# Nanobody substitutions against a Necator americanus SCP domain-containing protein

Target, an SCP domain-containing protein from Necator americanus: MLVLLILCHLSTTSLSEEYYDVHYCDIMGYLDSKIKKPLQKAIKARVNATLLSYDCFLEDAAGADFINSKQHLSWDSIRPPVLRDAEEQRYEEVAGGVPLFYADDTVILEFVERAAKEWEEYLKTLKLTHYYGCNYDNRMKDGTYKDILVCLFSK

Starting nanobody binder, numbered sequentially rather than by an antibody scheme: EVQLVESGGGLVQPGGSLRLSCAASGRTFRTFFMGWFRQAPGQEREFVALIYLRRGILDYSDSAKGRFTISRDNAKNTVYLQMNSLKPEDTGVYFCAALSNDPRWSLYWGQGTQVTVSS

The two are predicted to dock like this:
Amino acid sequence: MLVLLILCHLSTTSLSEEYYDVHYCDIMGYLDSKIKKPLQKAIKARVNATLLSYDCFLEDAAGADFINSKQHLSWDSIRPPVLRDAEEQRYEEVAGGVPLFYADDTVILEFVERAAKEWEEYLKTLKLTHYYGCNYDNRMKDGTYKDILVCLFSK
Amino acid sequence: EVQLVESGGGLVQPGGSLRLSCAASGRTFRTFFMGWFRQAPGQEREFVALIYLRRGILDYSDSAKGRFTISRDNAKNTVYLQMNSLKPEDTGVYFCAALSNDPRWSLYWGQGTQVTVSS
Repeated sequence: MLVLLILCHLSTTSLSEEYYDVHYCDIMGYLDSKIKKPLQKAIKARVNATLLSYDCFLEDAAGADFINSKQHLSWDSIRPPVLRDAEEQRYEEVAGGVPLFYADDTVILEFVERAAKEWEEYLKTLKLTHYYGCNYDNRMKDGTYKDILVCLFSK
Repeated sequence: EVQLVESGGGLVQPGGSLRLSCAASGRTFRTFFMGWFRQAPGQEREFVALIYLRRGILDYSDSAKGRFTISRDNAKNTVYLQMNSLKPEDTGVYFCAALSNDPRWSLYWGQGTQVTVSS
């Protein structure tokens, strides 16, 4: 497998040399590979002729939505200006209280396919080089457990 | 398992300067951001400044822009807030905060340091 670095997002020239695909986001380490891999595949299948590069900062930022349950800080009140123009796609569904990364691969694949299908019209609008990162949590919301998937997209 | 200790608060005249420090200890390598929030009596904590450790991205509230500077010393695991041109409206308790993956999505707070801007 080709190891890619996220140190630089160049906007020019050779796609093979300037394309960074981040496989390992170890600082926050939050999107389990059992979800991340099929999700990236489902999203890529729906994007028209666009360079889509996975970004660990956007993955971390997508996960910050989940700190709202801490009651001491609202992520919306501190969302950094650098993410102001990022576009959010969110998918939620009712679930049990067990995170998806404990489920069979088929269950996980169906979940990410449902999310990608819901975002399909948005994904088709992506015409330029984009960066994106996603995160997932299973948590109590409005009286029921939910599986929540959030992706942030930036040019 | 991140511990935060603030220092540097005090009494200062309007127009003066203070430098706050936040020393982080424990399992700090899994920290997404560190930063400063402040709270005036009877008010909710409000955002002042953040530094995102992975990329060194800095963010400031509107009230802090142009007057406050957040920085860090990687060798000491310490984040600083340089506060210049202080106004009475800056009075409050200043809290250091860190968002960490240990455990996941944990927001840690220091004990706070008092800043009073008064004639």

All structures and binding outcomes here were predicted from modelled interfaces, not measured.

## Tyrosines in place of Arg55 and Asn101

The first mutant put tyrosines in place of the binder's Arg55 (CDR2) and Asn101 (CDR3). The starting design had no reliable pose from which to read contacts. The pair was a predicted gain for binding, and this mutant became the template, the design on which further substitutions were made.

Tyr55 lay against target Cys56, Phe57 and Asp60, hydrogen-bonding to Asp60 and the Cys56 backbone. Tyr101 rested on target Met28 and Gly29. Either ring could have helped anchor the binder.

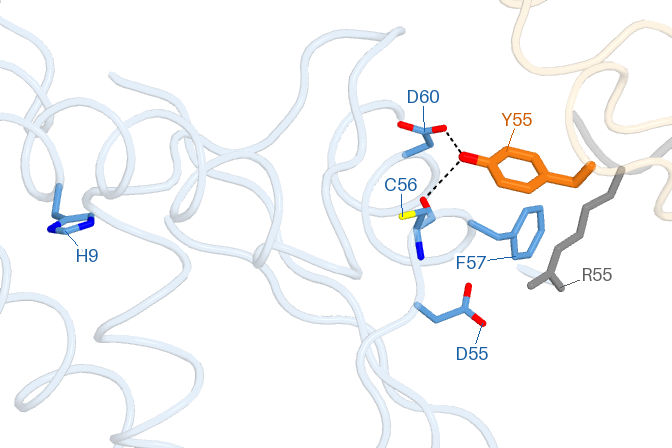
Tyrosine in place of Arg55 near target Cys56, Phe57 and Asp60, with the old side chain gray, the new one orange and target residues blue. Each close-up shows one of several predicted models, with close polar atoms joined by dashes; the text follows the consensus of the predictions, so the two can differ.

## Tryptophan in place of Tyr55, asparagine in place of Ser106

Binder Tyr55 sat on target Cys56, Phe57 and Asp60, while Ser106 in CDR3 had no consistent contact. With tryptophan and asparagine in their places, the binder's predicted hold loosened.

Trp55 kept the same neighbours but lacked the hydrogen bond to the Cys56 backbone, a possible cost of losing the hydroxyl. Asn106 only grazed target Asn68.

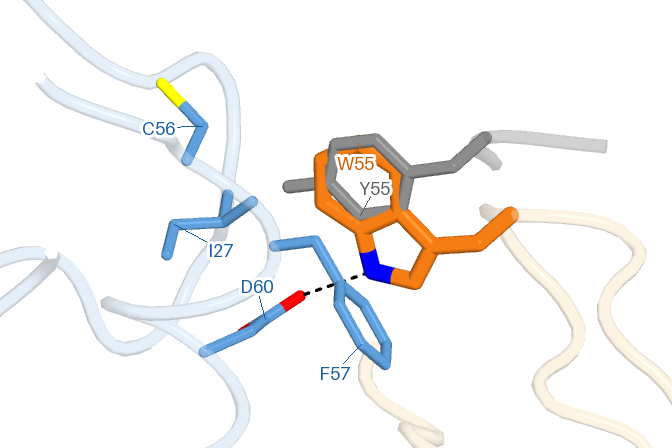
Tryptophan in place of Tyr55, with target Cys56, Phe57 and Asp60.

## Valine in place of Arg30, leucine in place of Arg54

Binder Arg30 (CDR1) brushed target Ile27 and Met28. Arg54 (CDR2) leaned on both and formed a salt bridge with target Asp26. With valine and leucine substituted, the mutant was predicted to underperform the template.

The pose moved, taking Leu54 to target Tyr19 and Tyr20 while Val30 skimmed target Tyr30. Leucine cannot pair with an acid, which may have unseated CDR2.

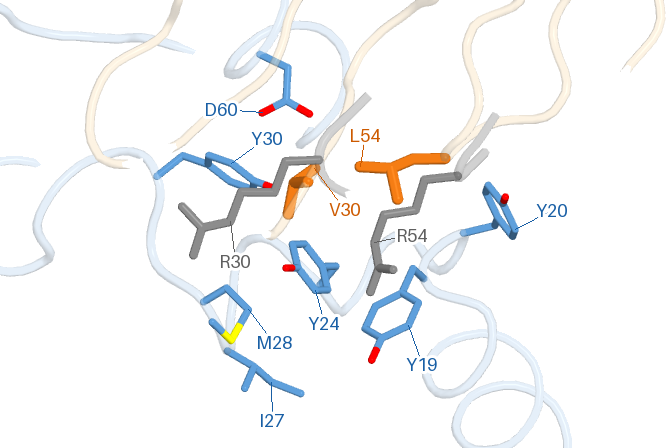
Valine in place of Arg30 and leucine in place of Arg54, with target Tyr19, Tyr20, Ile27, Met28 and Tyr30.

## Histidine in place of Thr31, valine in place of Asp59

Binder Thr31 (CDR1) grazed target Met28, and Asp59 (CDR2) met target Pro81 and hydrogen-bonded to the Val82 backbone. Given histidine and valine instead, the binder was expected to bind more strongly, and it became the template.

In a shifted pose, Val59 nestled against target Ile78, Arg79 and Pro80, and binder Phe33 also reached Ile78. His31 made no lasting contact. A compact nonpolar side chain probably suited this largely hydrophobic loop, though valine was not tested alone.

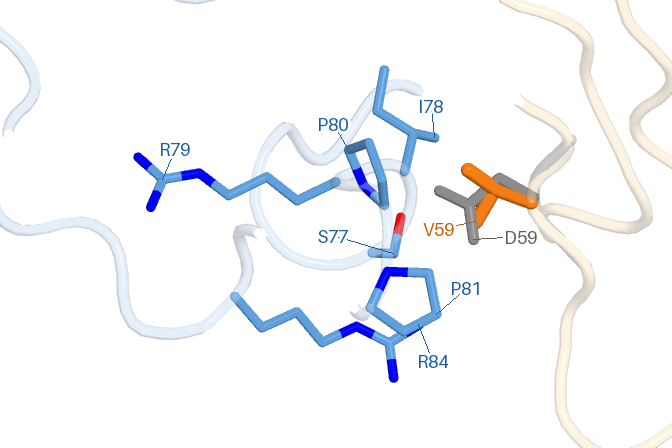
Valine in place of Asp59 beside target Ile78, Arg79, Pro80 and Pro81, with the old binder laid onto the new pose.

## Glutamine in place of Ile57, tryptophan in place of Arg104

Binder Ile57 (CDR2) spanned target Phe57 and Pro80, and Arg104 (CDR3) lightly touched target Phe66 and Asn68. After substitution with glutamine and tryptophan, the modelled interface was plausibly less stable.

Gln57 retained only target Phe57, and Trp104 found no steady partner. A polar amide may have fitted poorly between the two nonpolar rings.

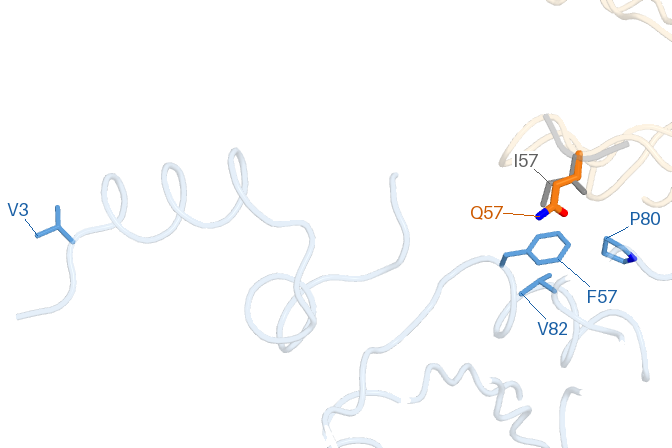
Glutamine in place of Ile57, with target Phe57 and Pro80.

## Lysine in place of Arg30, isoleucine in place of Phe32

In CDR1, Arg30 had no stable contact, while Phe32 covered target Phe57, Asp60, Ala61 and Ala64. Lysine and isoleucine in their places were a predicted gain for binding, and both entered the template.

The binder moved again. Lys30 and Ile32 met target Tyr30, and Ile32 also touched target Asp60 and Gly63. Binder His31 gained a backbone hydrogen bond to Tyr30, and Arg54 a salt bridge to target Glu59. The smaller side chain at 32 may have allowed this seating, although lysine could share the credit.

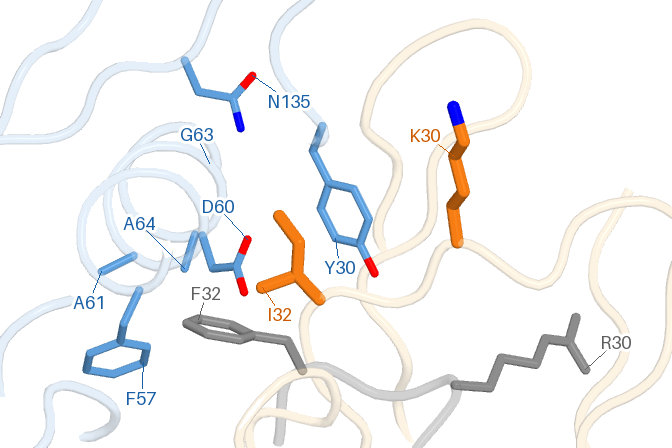
Lysine in place of Arg30 and isoleucine in place of Phe32, with target Tyr30, Phe57, Asp60 and Gly63.

## Threonine in place of Ile32, phenylalanine in place of Val59

Binder Ile32 touched target Tyr30, Asp60 and Gly63, and Val59 lay along target Ile78 to Pro80. With threonine and phenylalanine there, the predicted hold loosened sharply.

No dependable pose emerged. Threonine may have offered too little nonpolar surface, or phenylalanine too much bulk.

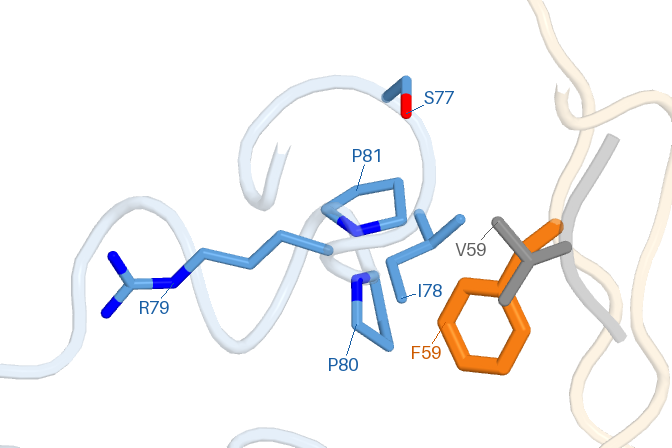
Phenylalanine in place of Val59, with target Ile78, Arg79 and Pro80.

## Tryptophan in place of Tyr52, lysine in place of Arg54

In CDR2, Tyr52 contacted target Phe57 and Pro80 and hydrogen-bonded to the Ile78 backbone. Arg54 rested on target Tyr30 and paired with Asp26, Glu59 and Asp60. Carrying tryptophan and lysine instead, the mutant fell short of the template in predicted binding.

Trp52 added target Ala61 and Trp75 but dropped the hydrogen bond, and Lys54 lost Glu59 and Tyr30. The pose shifted, loosening CDR1 from target Tyr30. Extra ring surface apparently did not repay these losses.

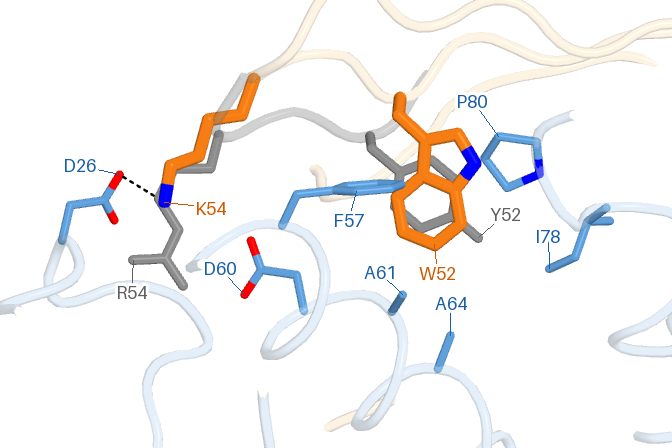
Tryptophan in place of Tyr52 and lysine in place of Arg54, with target Asp26, Phe57, Asp60, Ile78 and Pro80.

## Tryptophan in place of Tyr55, proline in place of Val59

Binder Tyr55 by now sat against target His23, Cys56 and Phe57, hydrogen-bonding to the Tyr24 backbone. Val59 still met target Ile78 to Pro80. With tryptophan and proline substituted, the binder was expected to bind far less strongly.

Its placement became uncertain. Tryptophan again removed the hydroxyl, and proline may have distorted the binder's backbone.

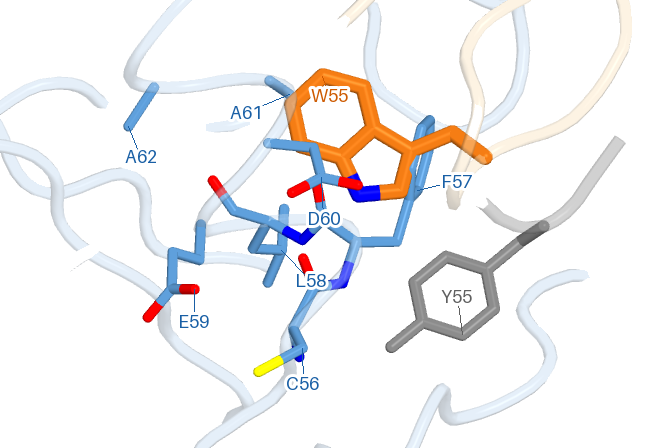
Tryptophan in place of Tyr55 near target Cys56, Phe57 and Asp60, with the mutant laid onto the template's pose.

## Lysine in place of Arg54, aspartate in place of Val59

Binder Arg54 bridged target Asp26, Glu59 and Asp60, while Val59 adjoined target Ile78 to Pro80. After the change to lysine and aspartate, the modelled interface was plausibly much less stable.

In an altered pose, Lys54 kept a salt bridge only to Asp60, and Asp59 slid to target Pro80 and Pro81. Both lysine mutants lost Glu59, suggesting that arginine's broad guanidinium group served the acidic cluster better than the same charge on an amine.

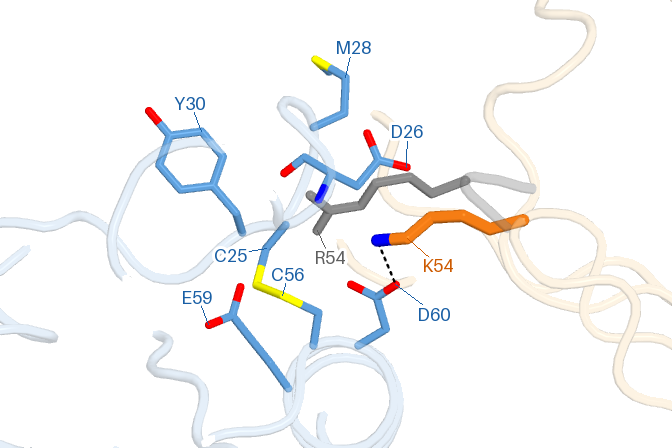
Lysine in place of Arg54, with target Asp26, Glu59 and Asp60.

## Valine in place of Ile32, leucine in place of Tyr52

Binder Ile32 reached target Tyr30, Asp60 and Gly63, and Tyr52 engaged target Phe57, Pro80 and the Ile78 backbone. Valine and leucine in their places were a large predicted loss for binding.

Val32 no longer reached Gly63, and Leu52 kept only Phe57. The smaller side chains probably underfilled the interface, and leucine could not supply the hydrogen bond.

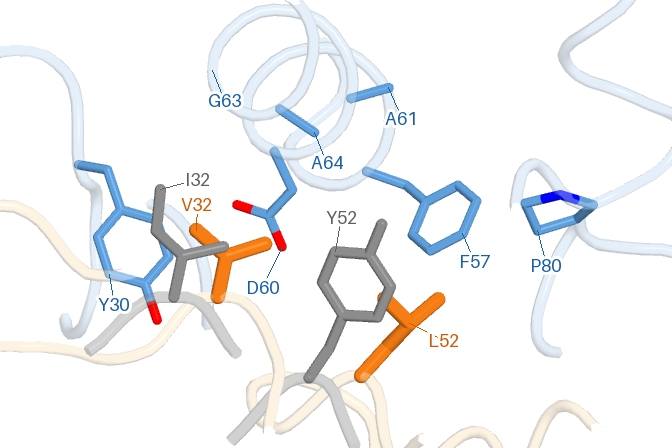
Valine in place of Ile32 and leucine in place of Tyr52, with target Tyr30, Phe57, Gly63 and Pro80.

## Leucine in place of Arg104, arginine in place of Leu107

In CDR3, Arg104 hydrogen-bonded to target Asn138 and the backbones of Gly97 and Asn138. Leu107 lay on target Ile67 and Leu73. With the two residue types exchanged, the predicted hold weakened greatly.

The model gave no trustworthy pose. The exchange probably mismatched both sites, removing hydrogen-bond donors from one and bringing charge to a hydrophobic patch at the other.

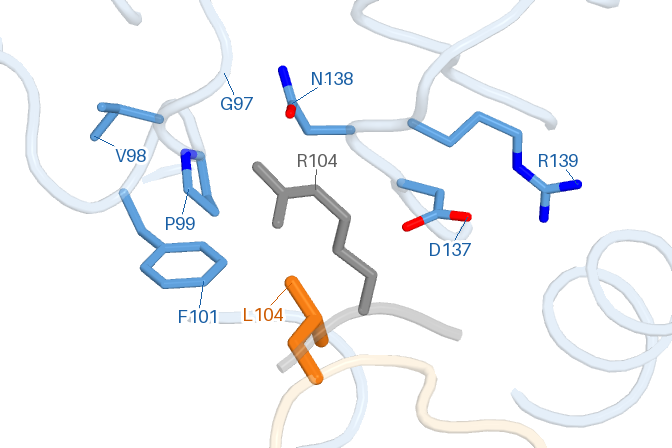
Leucine in place of Arg104, with target Gly97, Asp137 and Asn138.

## Arginine in place of Tyr55, aspartate in place of Val59

Binder Tyr55 engaged target His23, Tyr24, Cys56 and Phe57, and Val59 touched target Ile78 to Pro80. Restored to the original arginine and aspartate, the mutant was predicted to underperform the template.

Arg55 touched only Phe57. Asp59 moved to target Pro81 and formed a salt bridge with Arg84, while binder Phe47 left target Ser77 and Ile78. The new charge pair seemingly did not offset the lost packing.

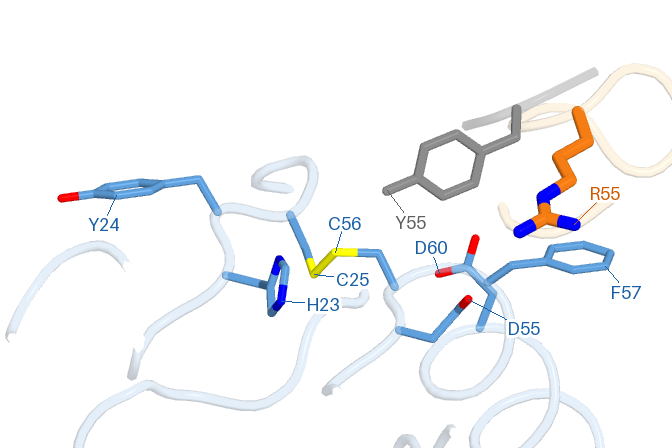
Arginine in place of Tyr55, with target His23, Tyr24, Cys56 and Phe57.

## Tryptophan in place of Leu53, glycine in place of Asp102

Neither binder Leu53 (CDR2) nor Asp102 (CDR3) touched the target consistently. With tryptophan and glycine there, the binder was expected to bind more strongly, and it became the template.

Neither new residue made steady contact. Binder Arg54 gained a hydrogen bond to the target's Met28 backbone, while Ile32 left target Asp60 and Trp105 lost a hydrogen bond to target Asn135. These contacts did not explain the gain.

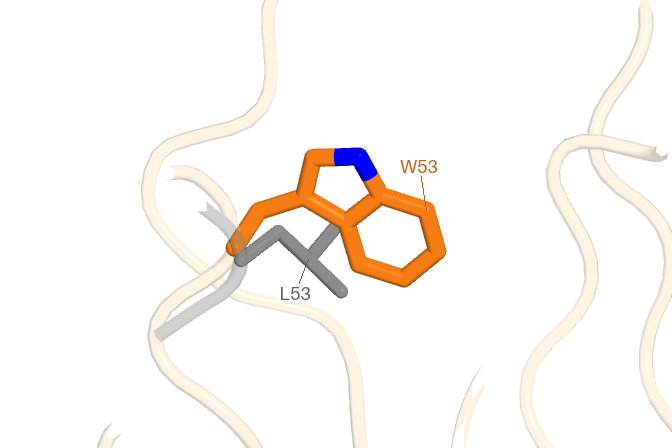
Tryptophan in place of Leu53, with no target residue near enough to draw.

## Aspartate in place of Ile32, phenylalanine in place of Tyr55

Binder Ile32 met target Tyr30 and Gly63. Tyr55 met target His23, Cys56 and Phe57 and hydrogen-bonded to the Tyr24 backbone. After substitution with aspartate and phenylalanine, the modelled interface was plausibly far less stable.

No convincing pose remained. Aspartate would bring negative charge near target Asp60, and phenylalanine lacks the hydroxyl, so either could have been responsible.

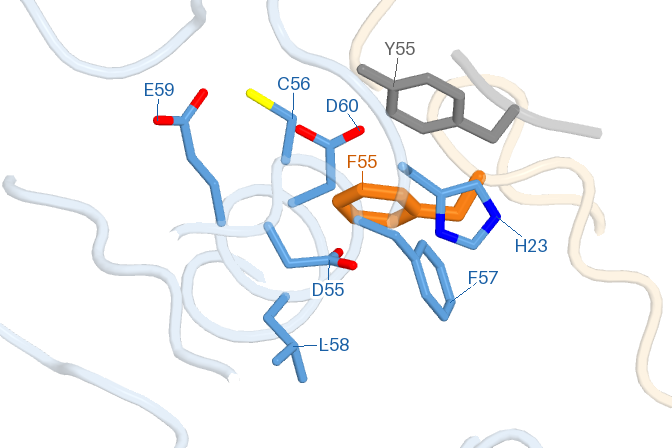
Phenylalanine in place of Tyr55 near target His23, Cys56 and Phe57, with the mutant laid onto the template's pose.

## The best design and what the target favors

The best design carried Lys30, His31, Ile32, Trp53, Tyr55, Val59, Tyr101 and Gly102. It had a confidently modelled interface and far better predicted binding than the start.

Its sequence: EVQLVESGGGLVQPGGSLRLSCAASGRTFKHIFMGWFRQAPGQEREFVALIYWRYGILVYSDSAKGRFTISRDNAKNTVYLQMNSLKPEDTGVYFCAALSYGPRWSLYWGQGTQVTVSS

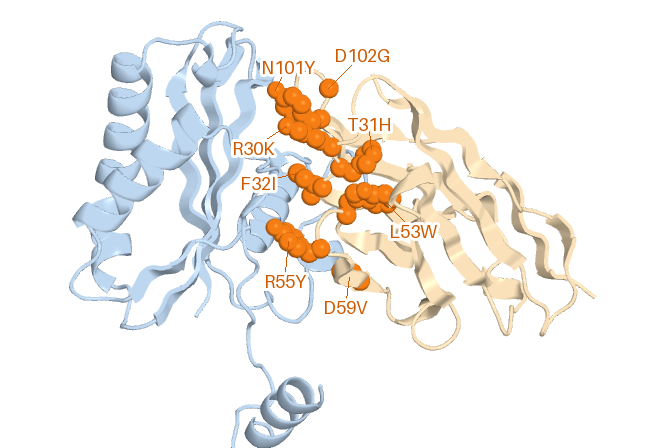
The final complex, with the target pale blue, the binder pale orange and side chains that differ from the start as orange spheres.

The predictions favor a hydrophobic centre with well-placed polar contacts, although substitutions came in pairs and individual roles remain inferences. Target Phe57 and the Ile78 to Pro80 loop suit tyrosines at binder positions 52 and 55, which both pack and hydrogen-bond to backbone, alongside nonpolar Ile57 and Val59. Target Ile67, Leu73 and Ile78 take the binder's hydrophobic Phe33, Phe37, Phe47, Leu50, Leu99 and Leu107.

Target Glu59 and Asp60 favor arginine at binder position 54, and target Tyr30 and Gly63 favor isoleucine at 32. In CDR3, Arg104 supplies hydrogen bonds to target Gly97 and Asn138, while Trp105, never varied, lies against target Tyr30, Phe66 and Asp137.

The predictions argue against replacing the tyrosines at 52 and 55, even with other aromatics, or Arg54, even with lysine. They also disfavor smaller or polar residues at 32, polarity at 57, charge at 107, and an acid, proline or bulky ring at 59.